A nanobody against a MarR family regulator from Lactobacillaceae

A tryptophan, the only one in the site, stood out on a mostly helical surface of this MarR family winged helix-turn-helix transcriptional regulator. Isoleucines lay nearby, along with many asparagines and glutamines. The binder was a 119-residue nanobody, and both chains are numbered sequentially rather than by an antibody scheme. All structures and binding effects described here were computed, not measured.

Target sequence: MDEILLSLNDVSKKHQLRILHNTKANGLTIAEWNLLNQIINGNNTQDKISMQTGLDISTLSRQLKRLVEKSMIIKKAIGHDKRQLVYTATNKGQQSFENIELLNKDLDGKIFNQWSDEEKQVIQKLILRLNNSLSQI

Starting nanobody: QVQLVESGGGLVQAGGTLKLSCAASGSISIFKTMAWYRQAPGKQRELVASISSSGKTGYADSVKGRFTISKDNAENTLYLRMNSLKPEDTAVYYCKALWQFGEYQYDYWGQGTQVTVSS

In the starting model, CDR3 lay against the target's Gln16, Ile19, Ile30, Asn34 and Asn37, while CDR1, CDR2 and the framework met the stretch from Asn41 to Thr53. Each mutant was built on the current lead, initially this design, and compared with it.

Tyr104→Leu, in CDR3, was predicted to be neutral, and the lead was unchanged. The tyrosine had packed against the target's Ile19 and Ile30; leucine kept Ile19 and touched Gln16, while the binder's Glu103 took over Ile30. One hydrophobic side chain apparently sufficed for another here, although the binder's Gln105 lost its backbone hydrogen bond to target Asn34.

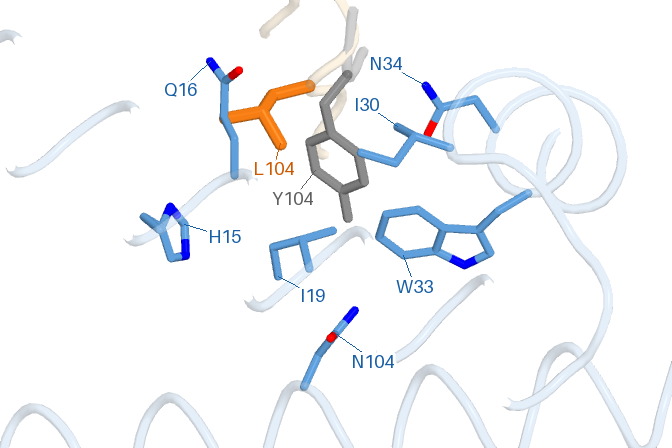
Tyr104→Leu near target Gln16, Ile19 and Ile30, with the old side chain gray, the new one orange and target residues blue. Throughout, dashed lines are the polar contacts of just the one model drawn; the discussion ignores those that don't recur across predictions.

Asp107→Asn, also in CDR3, was computed to be unfavorable and was dropped. Aspartate had hydrogen-bonded to the target's Asn37. A carboxylate is a stronger acceptor than an amide, which may have mattered, but the mutant could not be placed reliably, leaving the cause uncertain.

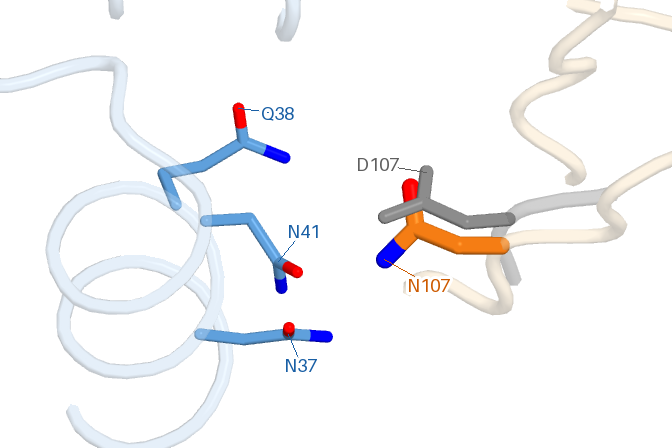
Asp107→Asn beside target Asn37, Gln38 and Asn41.

Phe101→Tyr gave a far better predicted binder, which became the current lead. At this CDR3 position, phenylalanine had packed only on the target's Gln16. Tyrosine lay against His15, Gln16 and Ile19 and hydrogen-bonded to His15, suggesting that its hydroxyl anchored the ring along the helix. The binder's Tyr104 also gained hydrogen bonds to target Thr23 and the Ile19 backbone, so the benefit seemed to spread along the loop.

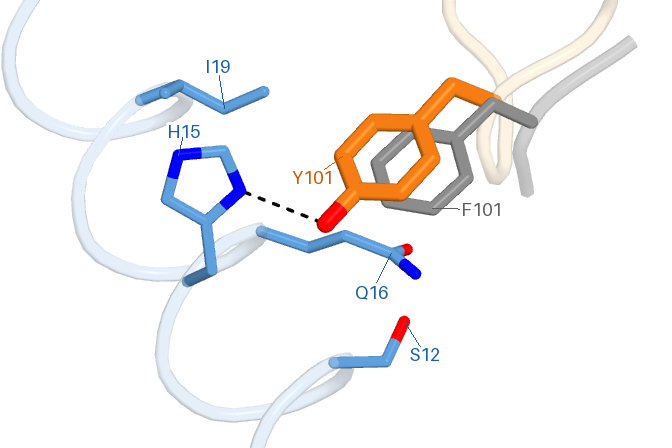
Phe101→Tyr with target Ser12, His15, Gln16 and Ile19.

Leu98→Phe + Tyr104→Ser, both in CDR3, scored far below the lead and was discarded. Leu98 had only grazed the target's Gln38, Gln52 and Thr53, whereas Tyr104 had combined its hydrogen bonds with packing on Ile19, Ile30 and Trp33. Serine is too small to cover that patch, but with no dependable model of the mutant, neither substitution could be singled out.

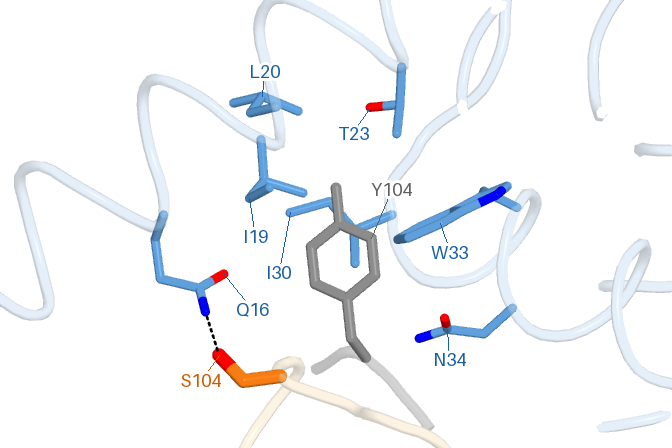
Tyr104→Ser amid target Ile19, Thr23, Ile30 and Trp33.

Glu103→Thr, in CDR3, was predicted to be strongly deleterious and was not kept. The backbone hydrogen bond to the target's Asn34 survived, but packing on Ile30 disappeared. Glutamate's methylene groups can lie against a hydrophobic neighbor, and the shorter, branched threonine probably could not reach as far.

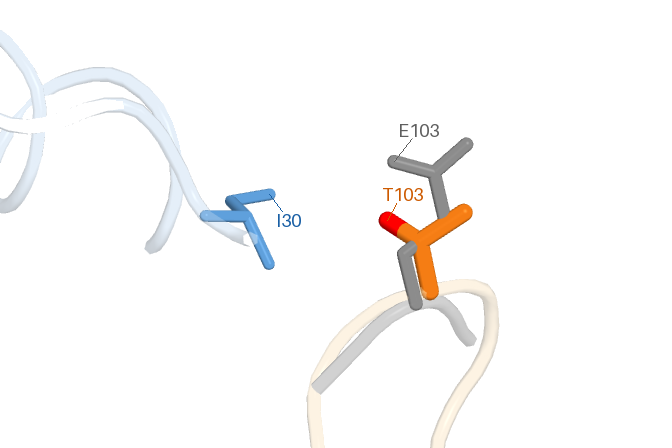
Glu103→Thr next to target Ile30.

Lys96→Asn + Leu98→Met, at the start of CDR3, scored above the lead in predicted binding and replaced it. Lysine's hydrogen bond to the target's Gln52 was lost, and both new side chains made only glancing contact. Elsewhere on the binder, Ser50 gained a hydrogen bond to Gln52, Arg45 gained one to the target's Asn41 backbone, and Tyr106 reached target Ile19, while Thr33 let go of Gln52. The gain may have come from this rearrangement and could not be assigned to either substitution.

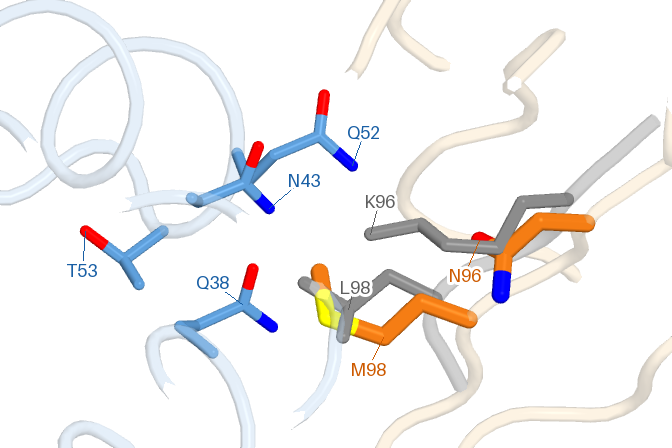
Lys96→Asn + Leu98→Met near target Gln38, Asn43, Gln52 and Thr53.

Tyr104→Leu, on this lead, produced a far poorer predicted binder and was rejected. Leucine still touched the target's Ile19 and Ile30 but gave up Trp33 and the hydrogen bonds to Thr23 and the Ile19 backbone. The binder's Tyr106 also left Ile19. Tyr104 had lacked those hydrogen bonds in the starting design, which probably explains why the same substitution had been harmless there.

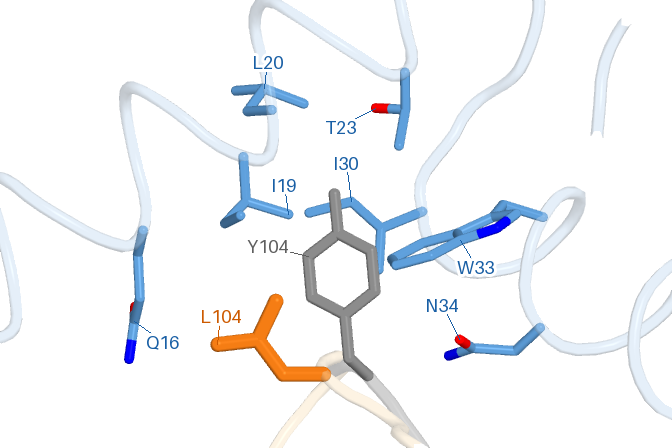
Tyr104→Leu facing target Ile19, Thr23, Ile30 and Trp33.

Tyr104→Phe was computed to be unfavorable, though less severely, and the tyrosine stayed. The ring packed broadly on the target's Ile19, Leu20, Thr23, Ile30 and Trp33, but the hydrogen bonds were gone, and the binder's Tyr106 again lost Ile19. Set beside leucine, this suggested that the ring and the hydroxyl each contributed in this lead.

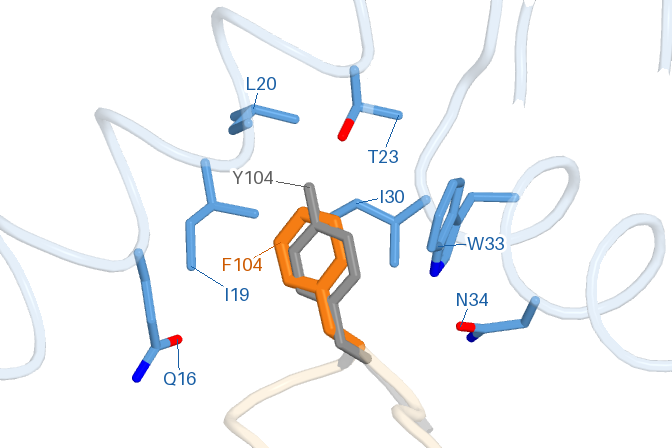
Tyr104→Phe among target Ile19, Leu20, Thr23, Ile30 and Trp33.

Gln105→Phe, in CDR3, was predicted to be beneficial and was carried forward. Phenylalanine retained glutamine's packing and backbone hydrogen bond with the target's Asn34, and added packing on Thr53 and a backbone hydrogen bond to Asn37. In the binder's CDR1, Lys32 settled onto Thr53 and Thr33 regained target Gln52, although Tyr106 in CDR3 left Ile19. The flat ring seemed to bridge the target surfaces held by the two loops.

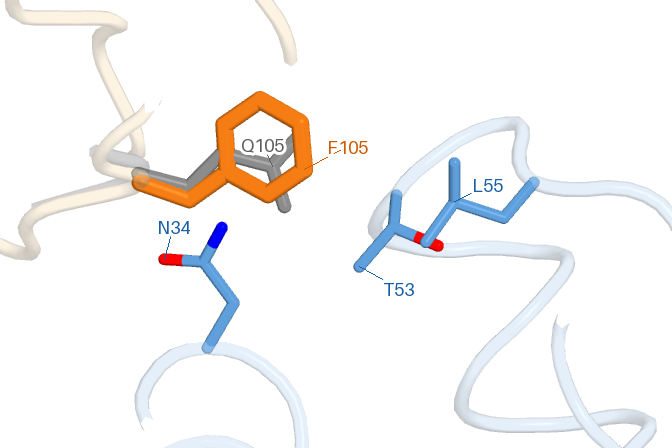
Gln105→Phe with target Asn34, Thr53 and Leu55.

Phe105→Tyr + Tyr106→Asp was computed to be highly unfavorable and was set aside. Tyr105 packed on the target's Asn34 and Thr53 much as phenylalanine had. Its CDR3 neighbor, however, exchanged packing on target Trp33 for a negative charge close to target Glu101, and binder contacts with Gln52 and Ile30 thinned despite new hydrogen bonds elsewhere. Repulsion and lost packing were plausible causes, although neither substitution was tested alone.

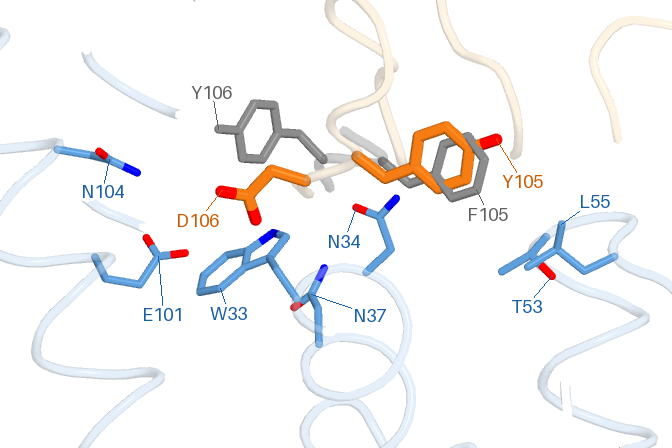
Phe105→Tyr + Tyr106→Asp near target Trp33, Asn34, Thr53 and Glu101.

Tyr59→Trp + Tyr104→Phe scored level with the lead, which was retained. Position 59, in CDR2, only brushed the target's Met51 with either ring. Phe104 kept the packing on target Ile19, Ile30 and Trp33 without tyrosine's hydrogen bonds. The contacts did not explain why that loss was tolerated this time; either Trp59 or the changed lead could have been responsible.

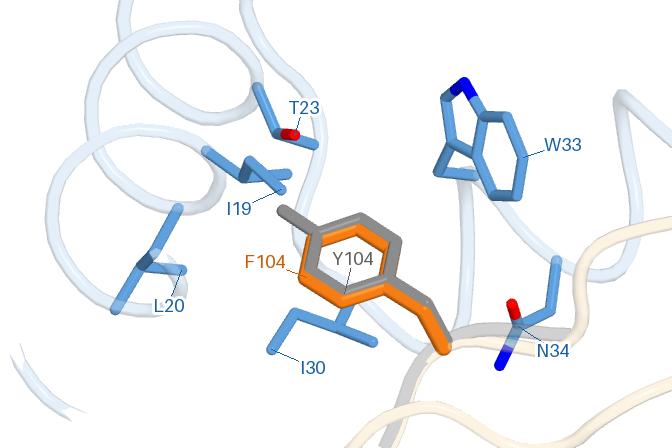
Tyr104→Phe against target Ile19, Thr23, Ile30 and Trp33.

Glu103→Gln made no clear difference to predicted binding and was not adopted. Glutamine preserved both the packing on the target's Ile30 and the backbone hydrogen bond to Asn34. Together with the threonine result, this implied that length and shape mattered more here than charge.

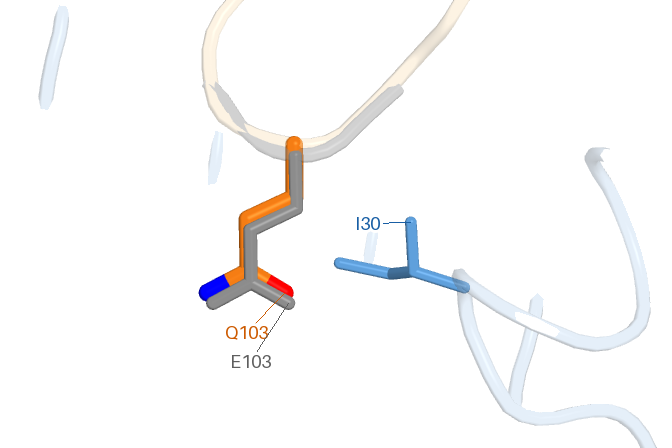
Glu103→Gln alongside target Ile30.

Tyr106→Leu was predicted to be neutral, so the lead stood. Leucine packed on the target's Trp33 as tyrosine had, although the binder's Phe105 lost its backbone hydrogen bond to target Asn37. An aliphatic side chain was apparently an adequate partner for the indole ring.

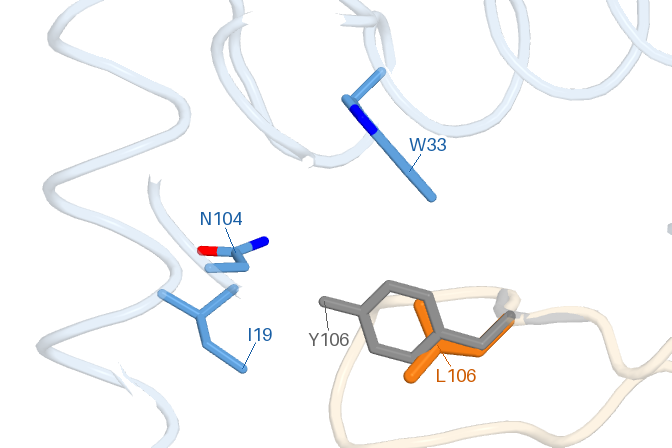
Tyr106→Leu near target Ile19, Trp33 and Asn104.

With Tyr101→Phe + Phe105→Ser, the nanobody was a much poorer predicted binder, and both substitutions were dropped. Phe101 lost the target's His15 and Ile19 and rested on Ser12 and Gln16. Ser105 hydrogen-bonded to target Asn34 but no longer packed on it or on Thr53, and binder contacts around Gln52 and Thr53 fell away. Both changes removed features associated with earlier gains, though their shares could not be separated.

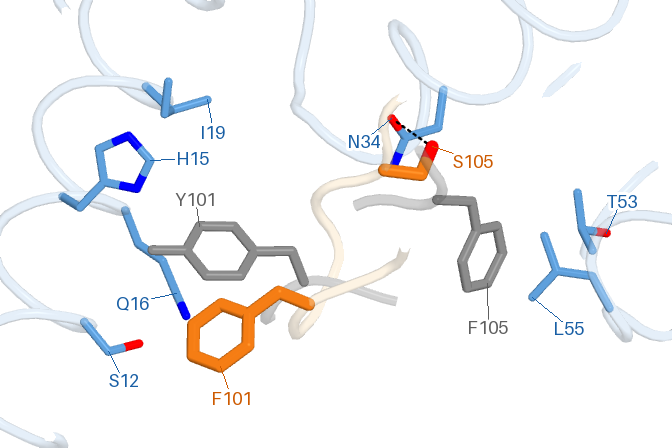
Tyr101→Phe + Phe105→Ser with target His15, Gln16, Ile19, Asn34 and Thr53.

Tyr106→Phe scored about the same as the lead and did not replace it. Phenylalanine stayed on the target's Trp33 and also reached Ile19, without a computed gain. As with leucine, hydrophobic contact seemed sufficient and the hydroxyl dispensable.

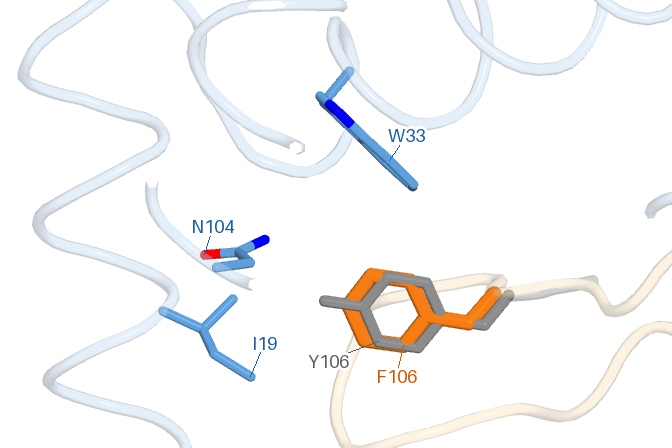
Tyr106→Phe beside target Ile19, Trp33 and Asn104.

The best design overall carried Lys96→Asn + Leu98→Met + Phe101→Tyr + Gln105→Phe. It was a far better predicted binder than the starting nanobody, with a confidently modelled interface.

Final nanobody: QVQLVESGGGLVQAGGTLKLSCAASGSISIFKTMAWYRQAPGKQRELVASISSSGKTGYADSVKGRFTISKDNAENTLYLRMNSLKPEDTAVYYCNAMWQYGEYFYDYWGQGTQVTVSS

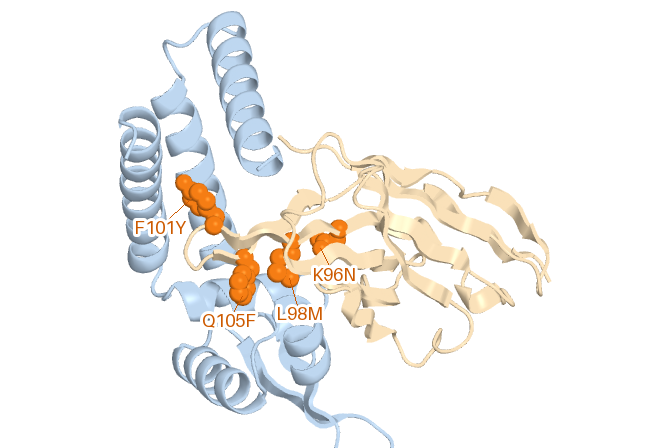
The whole final complex, with the target pale blue, the binder pale orange and side chains that differ from the start as orange spheres.

Against this target, the predictions favored a CDR3 rich in aromatic residues. Binder position 101 did best with tyrosine, which packed along the target's His15, Gln16 and Ile19 and hydrogen-bonded to His15. Position 104 favored a ring over target Ile19, Ile30 and Trp33, with tyrosine the safest choice because it also bonded to Thr23. Position 105 favored phenylalanine spanning target Asn34 and Thr53. Position 103 suited a long glutamate or glutamine reaching target Ile30, position 106 accepted tyrosine, phenylalanine or leucine against Trp33, and position 107 preferred aspartate beside Asn37 and Asn41. Asn96 and Met98 were favored as a pair, while the binder's Thr33, Tyr37 and Ser50 held target Gln52 through hydrogen bonds.

The predictions argued against threonine at 103, asparagine at 107, and leucine at 104 once the tyrosine there was hydrogen-bonded. Less certainly, since each was tested only alongside another substitution, they disfavored serine at 104 or 105 and an acidic residue at 106, near the target's Glu101.